Interviewer: The target is a NUDIX hydrolase from a Flavobacteriales bacterium: MSQKYKVYINNQLKVVGENWKFFKSKYLLVKAAGGIVYNANNELLMIYRNNKWDLPKGKIEKGETPKQCALREVEEETGVKKLKILDNVCEKTYHTYKENGKDILKKTYWYRMYTDWNGHLTPQSNEGINIACWVNKSNQKEKIANSFNNIKDLFVNETV

The starting nanobody, numbered sequentially rather than by an antibody scheme, is: QVQLQESGGGLVQAGGSLRLSCTTSTFLLGVYHMSWFRQAPGEEREFVGAISVPKGKIDYADSVEGRFTISRDNAKNTFYLQMNSLKTEDTAVYYCARIEYRKNPRDPNNPEAVWGQGTQVTVSS

Computed backbone of the complex, before any changes:
């Protein structure tokens, strides 16, 4: 098997190949979905949480597809409306964390989205989201640099 | 940095057909136009057509409307220019260009546009 998986452990890259099934078996798998969202001015929708810039995402609920989850969580976390998924191809990221004494492997499905809605964003403060904003192109590099490495990976071809 | 590569050019007889591809090095993020331009020797670059992302609006130059068709395969990061009923006047180097959404997709002189290397199309009589 030539398939390789990038997993971020304590924000550091680990590449897992032939031992993927064994690697996963050490963790409780949690699935999440989120959005890479642009508006008509090519501003990127970002949130600020836990002293880091991030993209809106959340856990997939029972009976929910990854696309349904991504749309719901982006709207819930930011108040944005009229989201459209640009295509069925998504990016996937893996990272680990501990929660309630359990080792979690989070798989996040990232969908590219667009909106032409121009209303006020409302960060979901009861989830610890302090800011939700449209980040213009000149500021995106700085804010992405102040995000977790799995988020930076989503923008490797947009570093300019 | 995004890189664009055209392919599918070649020699074809008048009345024939050819399909050009514009492949990107990775997934393109954001909103933009993907434009096709062409340039014959000694001429300025001429707009051929464009497709806008995400809305999918397609715009053609009058000289090719009805003969050329633009399409996109999202899964392959590829944009196509299907050229039918080719004429000797269609002989040129064909370029794809990524243009910012708020800029005019018909403008060959946008300094922020990202250009491919071009592919030669030659239509013989």

Designer: Every structure and binding outcome here is computed, not measured.

Interviewer: Does p.Arg98His, in CDR3, push the binder's affinity up or down?

Designer: Down, by prediction. Arg98 sits near the target's Lys137, a like charge, so replacing it might seem helpful. Yet the histidine variant has no reliable placement on the target, and the contacts don't explain why. The starting sequence remains the working design.

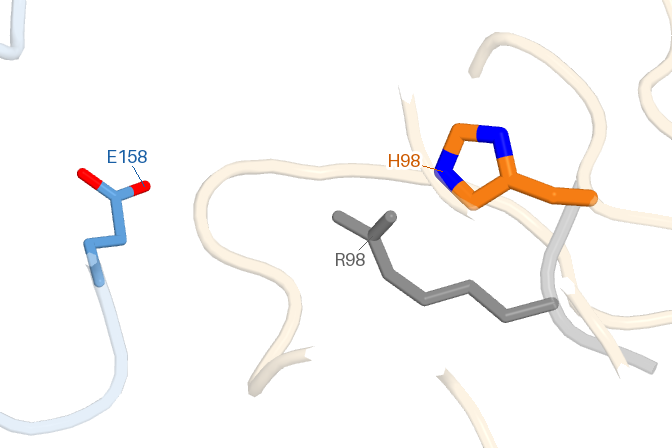
Here p.Arg98His appears with target Glu158, the old side chain in gray, the new in orange and the target residue in blue. Each close-up shows one of several predicted models, with close polar atoms joined by dashes; the text goes by what most predictions agree on, which may be fewer bonds.

Interviewer: Is binding preserved, improved or reduced following p.Pro54Glu, in CDR2?

Designer: Predicted binding is reduced, so the mutation is dropped. Pro54 rests against target Leu86 and Tyr114, whereas the variant cannot be positioned with confidence. A charged carboxylate probably suits that largely nonpolar patch poorly.

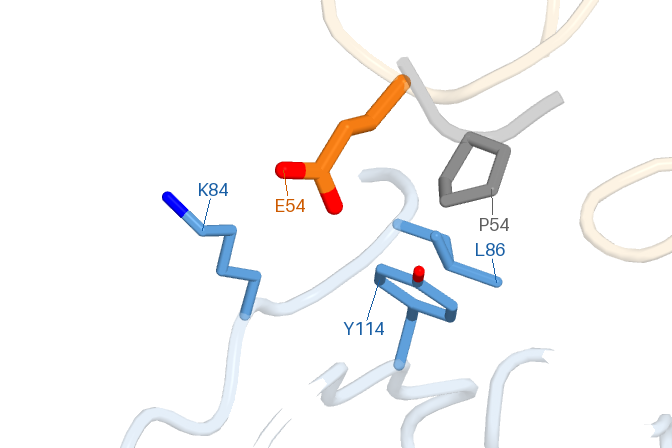
The p.Pro54Glu variant is laid onto the earlier design's pose, with target Lys84, Leu86 and Tyr114.

Interviewer: Is p.Pro54Val a neutral change as far as binding goes?

Designer: No, it's predicted to be beneficial, and it enters the working design. Valine keeps the contact with target Tyr114 but not Leu86, so added packing doesn't explain the gain. Perhaps it frees the backbone from proline's constraint while staying compact and nonpolar.

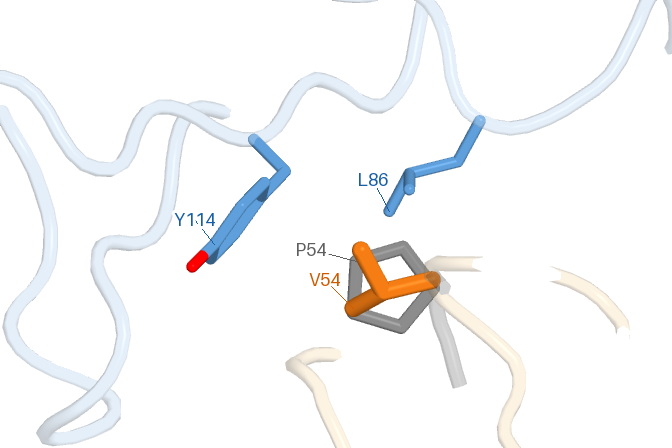
Mutation p.Pro54Val is shown with target Leu86 and Tyr114.

Interviewer: Does p.Thr26Gln + p.Val31Asn + p.Arg102Gly reduce affinity?

Designer: Yes, computed affinity falls sharply, and none is kept. In CDR1, Thr26 touches target Asn157, while Val31 meets target Ala40 and Tyr114 and makes a backbone hydrogen bond to Asn42. In CDR3, Arg102 lies against target Ala40 and Asn41, hydrogen-bonding to the latter. The variant has no dependable bound structure, and no single mutation can be blamed.

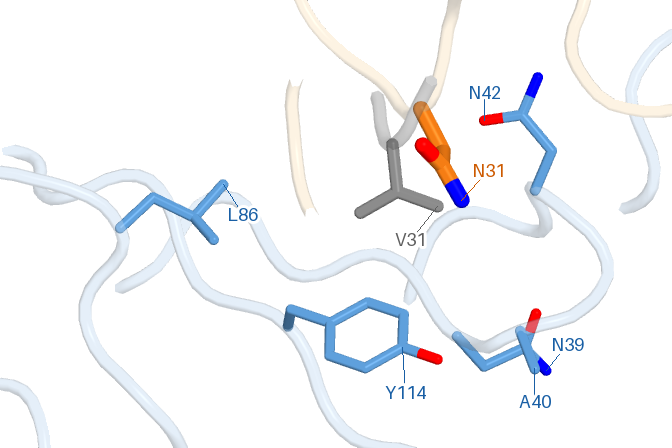
Mutation p.Val31Asn is shown with target residues including Ala40, Asn42 and Tyr114.

Interviewer: Which way does p.Gly30Ser, in CDR1, move affinity?

Designer: Far down in the prediction, so glycine stays. Gly30 only grazes target Tyr38, Asn42 and Leu86, yet with serine no convincing complex emerges. I infer that the loop needs either glycine's tiny size or its unusual backbone freedom.

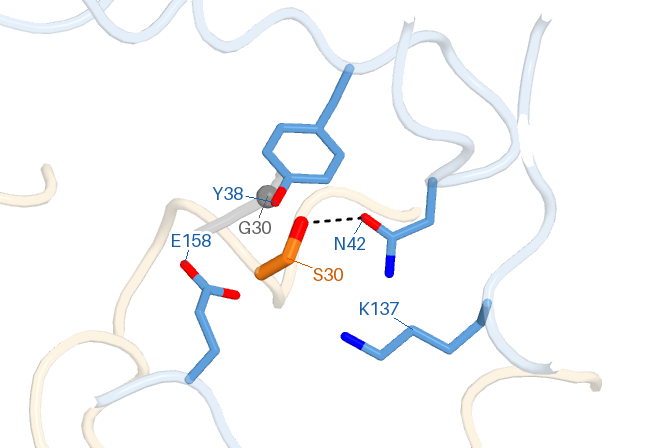
Target Tyr38, Asn42, Lys137 and Glu158 are drawn with p.Gly30Ser.

Interviewer: Is binding preserved, improved or reduced with p.Gly30Tyr?

Designer: Greatly reduced, as modelled, and glycine again stays. An aromatic ring could in principle build on the light contact with target Tyr38, but the binder's placement becomes uncertain. Small and large replacements both fare badly, which suggests that this position favors having no side chain.

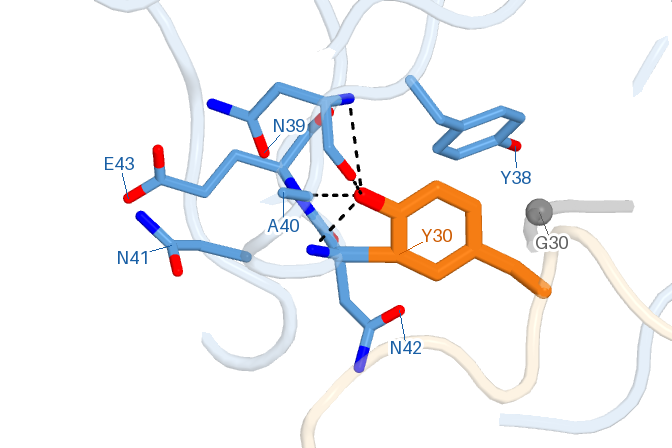
Mutation p.Gly30Tyr is shown with the target stretch from Tyr38 to Glu43.

Interviewer: Is p.Lys55Asp, in CDR2, neutral for binding?

Designer: No, the predicted effect is beneficial, and it joins Val54 in the working design. Lys55 has no steady partner at this stage, whereas aspartate lightly touches target Lys84. The binder's Val54 also gains a backbone hydrogen bond to that lysine, although its Glu100 loses a hydrogen bond to target Asn42. Swapping positive charge for negative plausibly lets the loop approach the lysine.

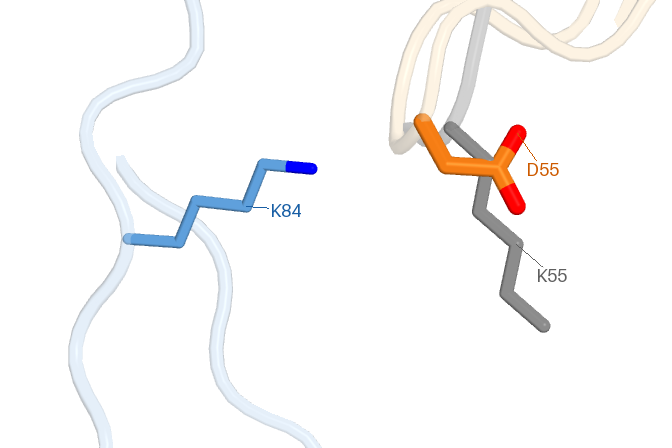
Mutation p.Lys55Asp is shown with target Lys84.

Interviewer: Does p.Val54Leu lower the binder's affinity?

Designer: Yes, predicted affinity drops steeply, so valine is retained. Val54 combines packing against target Tyr114 with the backbone bond to Lys84, while the leucine variant has no trustworthy pose. Both residues are hydrophobic, so leucine's extra length or different branching is the likely problem.

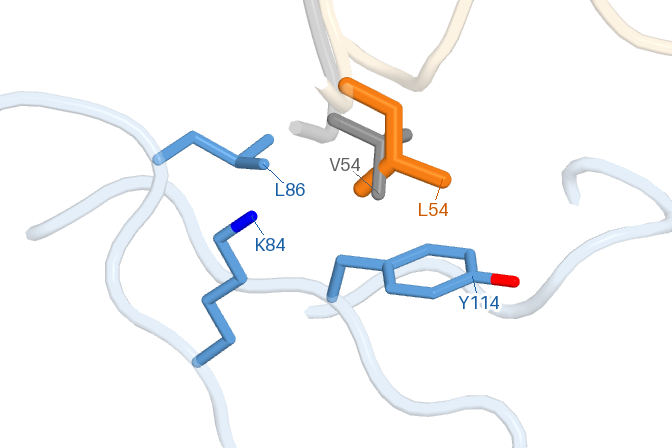
Target Lys84, Leu86 and Tyr114 are drawn with p.Val54Leu.

Interviewer: I'd welcome your opinion on whether p.Gly30Lys + p.Asp55Trp + p.Arg102Ala pushes affinity up or down.

Designer: Far down, by computation, and the set is discarded. It replaces the glycine beside target Tyr38 and Asn42, the aspartate near target Lys84, and the arginine bonded to target Asn41. No reliable complex results. Losing Gly30 could be enough, given the earlier trials, but this one doesn't separate the effects.

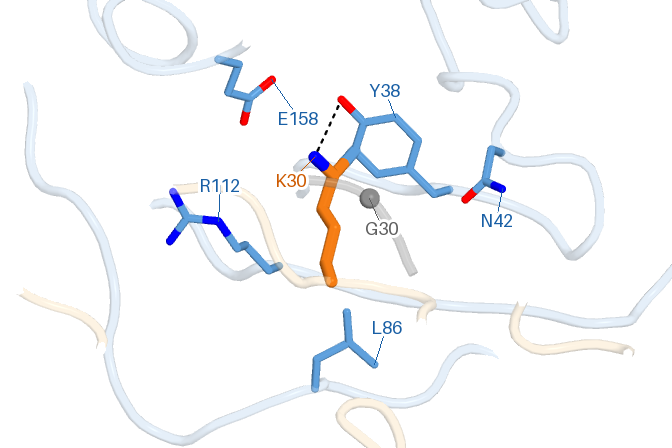
Mutation p.Gly30Lys is shown with target Tyr38, Asn42, Leu86, Arg112 and Glu158.

Interviewer: Is binding preserved, improved or reduced following p.Thr26Gly + p.Phe27Arg + p.Glu100Pro?

Designer: Improved in the prediction, and all three enter the working design. In CDR1, Phe27 lies against target Glu91 and Arg112. Arginine instead forms a salt bridge with that glutamate, despite the like charge nearby. Gly26 brushes target Asn157, where Thr26 by now has no stable contact. In CDR3, Pro100 gives up glutamate's salt bridge to target Lys137 and just reaches Asn42. The new salt bridge is an appealing explanation, but the gain belongs to the combination.

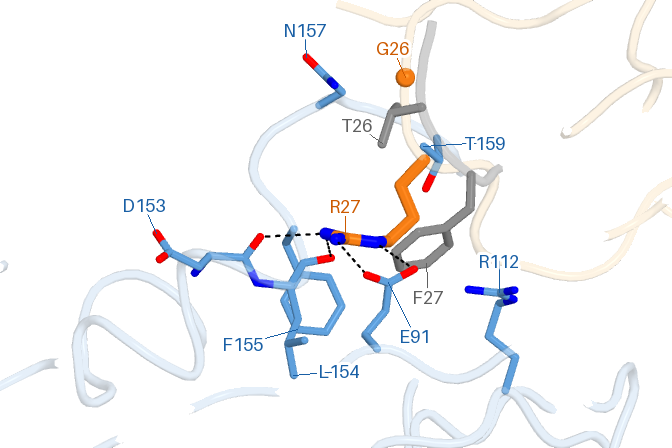
Mutations p.Thr26Gly + p.Phe27Arg appear with target residues including Glu91, Arg112 and Asn157.

Interviewer: Is p.Arg27Phe + p.Val31Ile + p.Arg102Ala a neutral change?

Designer: No, it's predicted to be highly detrimental and isn't adopted. Phe27 trades the salt bridge with target Glu91 for packing. Ile31 keeps valine's contacts and adds target Tyr38, but Ala102 loses the hydrogen bond to target Asn41, and the binder's Tyr101 comes away from target Tyr114. Those losses apparently outweigh any added packing.

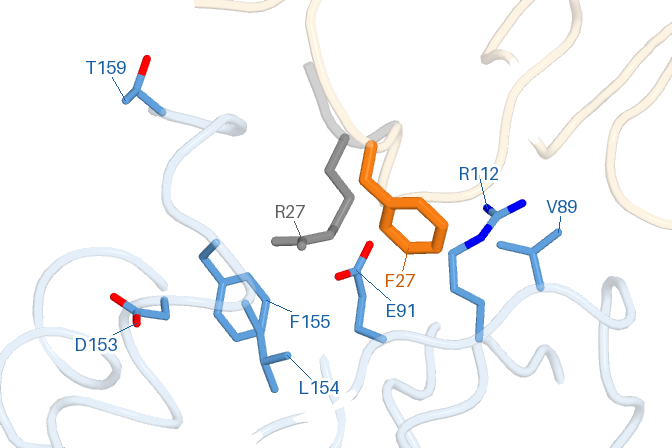
Mutation p.Arg27Phe appears with target residues including Val89, Glu91 and Arg112.

Interviewer: Does p.Gly26Ala + p.Leu29Met + p.Arg98Leu reduce affinity?

Designer: Yes, modelled affinity decreases, so the working design stands. In CDR1, Leu29 nestles against target Tyr38, Arg112 and Phe155. Methionine exchanges target Arg112 for Ile36 and adds a backbone hydrogen bond to Tyr38. Ala26 sits more firmly on target Asn157, and binder position 98 still only skims the target's tail. Along that tail, the binder's Leu28 and Tyr32 gain contacts while its Val2 loses Glu158 as a partner. The contacts don't readily explain the decline.

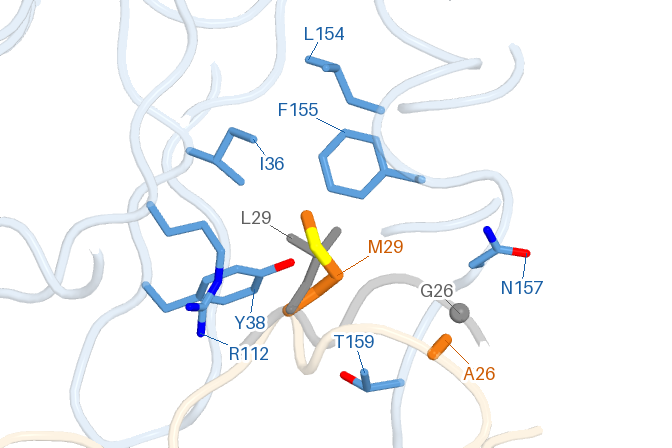
Mutations p.Gly26Ala + p.Leu29Met appear with target residues including Ile36, Tyr38, Arg112, Phe155 and Asn157.

Interviewer: Does p.Arg27Phe + p.Leu28Phe + p.Arg102Ser send affinity up or down?

Designer: Steeply down, according to the prediction, and nothing carries forward. Phe27 loses the salt bridge to target Glu91 and only brushes the target's C-terminal region. Phe28 shifts a faint contact from target Arg112 to Thr159, and Ser102 lacks the hydrogen bond to target Asn41. The binder's Val2 also leaves target Glu158. Losing both arginines probably matters, though neither is isolated here.

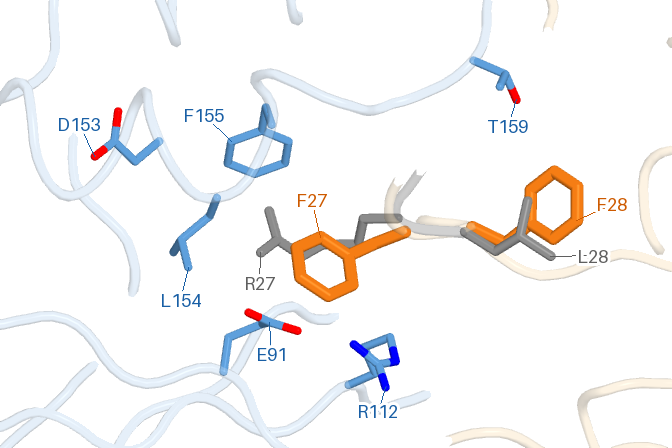
Mutations p.Arg27Phe + p.Leu28Phe appear with target residues including Glu91, Arg112, Leu154 and Thr159.

Interviewer: Does p.Val54Asn preserve, improve or reduce binding?

Designer: It greatly reduces predicted binding, so valine stays. Asparagine still meets target Tyr114, but the backbone bond to target Lys84 disappears, as does the contact between binder Val2 and target Glu158. Valine's compact, nonpolar shape may position this loop better than any alternative tried.

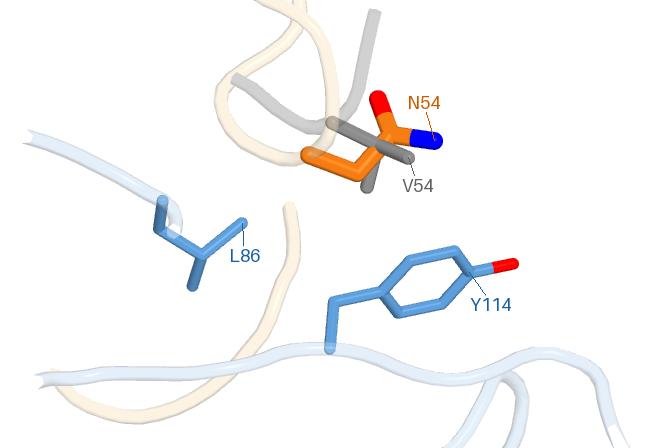
Target Leu86 and Tyr114 are drawn with p.Val54Asn.

Interviewer: Is p.Arg102Gly neutral on its own?

Designer: No, it's computed to be detrimental, and arginine is kept. Packing against target Ala40 and Asn41 and the hydrogen bond to Asn41 give way to a glancing touch on Ala40. This isolates a contribution from Arg102, probably because its long side chain supplies both packing surface and hydrogen-bond donors.

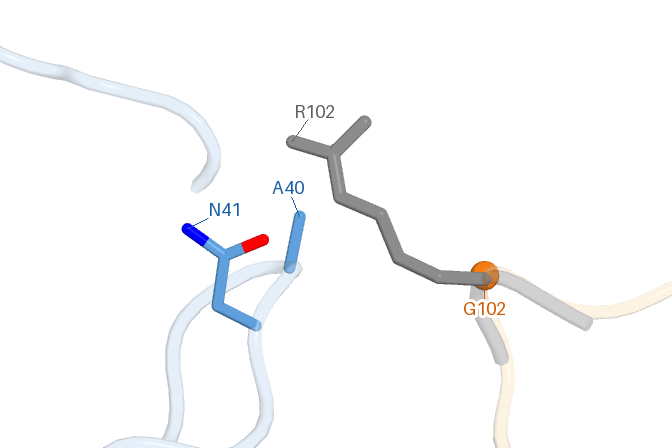
Mutation p.Arg102Gly is shown with target Ala40 and Asn41.

Interviewer: Does p.Arg27Gly reduce affinity for the target?

Designer: Yes, affinity is expected to decrease, so Arg27 remains. Glycine cannot form the salt bridge with target Glu91 and merely grazes target Asn157 and Glu158. That suggests the charge pair is worth having even with the target's Arg112 close by.

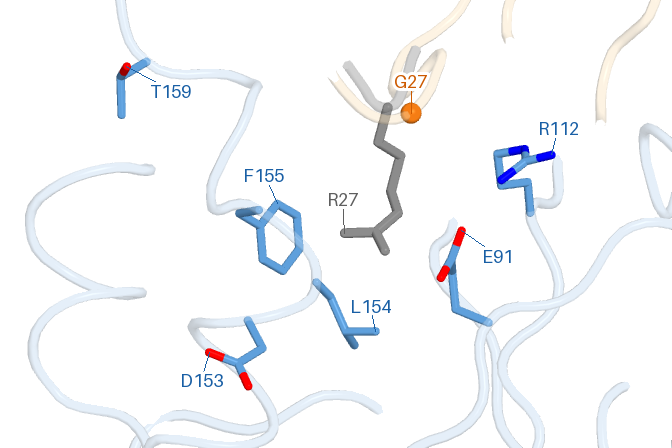
Mutation p.Arg27Gly appears with target residues including Glu91, Arg112 and Phe155.

Interviewer: Would you expect p.Val31Phe to push affinity up or down?

Designer: Far down, as predicted, so it isn't kept. Val31 lies against target Tyr114 and makes a backbone hydrogen bond to target Asn42, while the phenylalanine variant has no convincing placement. The ring is probably too bulky for that space.

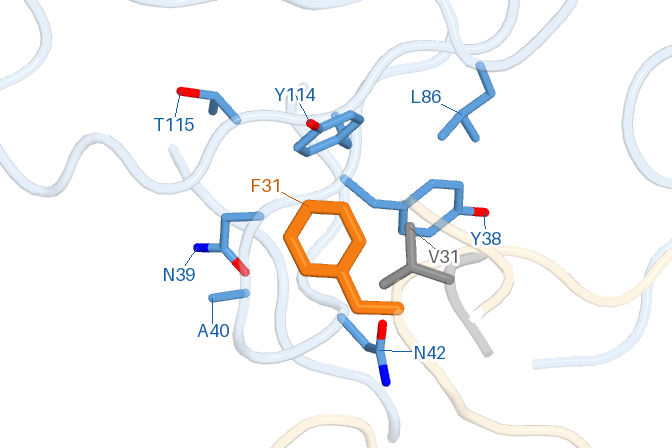
Mutation p.Val31Phe appears with target residues including Tyr38, Asn42 and Tyr114.

Interviewer: Which design ranks best overall?

Designer: The one carrying p.Thr26Gly + p.Phe27Arg + p.Pro54Val + p.Lys55Asp + p.Glu100Pro. Its predicted binding is far better than the start's, and its interface is modelled confidently. Its sequence is: QVQLQESGGGLVQAGGSLRLSCTTSGRLLGVYHMSWFRQAPGEEREFVGAISVVDGKIDYADSVEGRFTISRDNAKNTFYLQMNSLKTEDTAVYYCARIPYRKNPRDPNNPEAVWGQGTQVTVSS

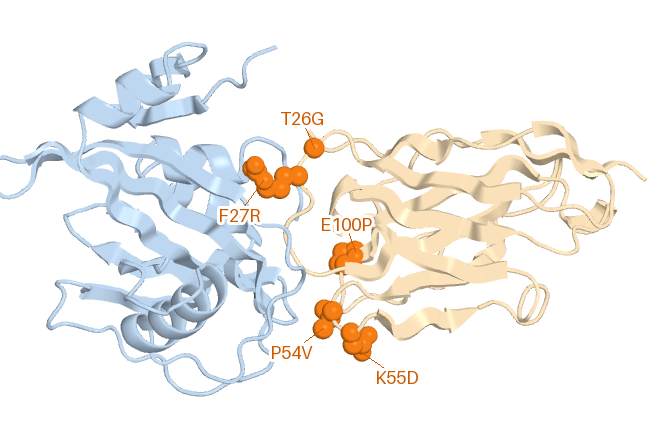
The whole final complex shows the target in pale blue and the binder in pale orange, with side chains that differ from the start as orange spheres.

Interviewer: What does this target want from a binder?

Designer: The predictions favor closely fitted nonpolar residues around the target's two tyrosines. Binder Leu29 meets target Tyr38, Arg112 and Phe155, while binder Val31, Val54 and Tyr101 gather on target Tyr114. Those valines also make backbone hydrogen bonds to target Asn42 and Lys84, respectively. Around them, the favored side chains are arginine at 27 for target Glu91, aspartate at 55 near target Lys84, and arginine at 102 for target Ala40 and Asn41.

Binder Val2 touches the target's tail and binder Asn74 meets target Asp87, but like Tyr101 they are never varied. The binder's Gly26 and Pro100 are supported only as part of a combination.

Within the binder, the predictions argue against replacing Gly30, putting phenylalanine at 31 or histidine at 98, using leucine or a polar residue at 54, and stripping the arginine from 27 or 102. Close fit and well-placed charge appear to count for more than extra contacts.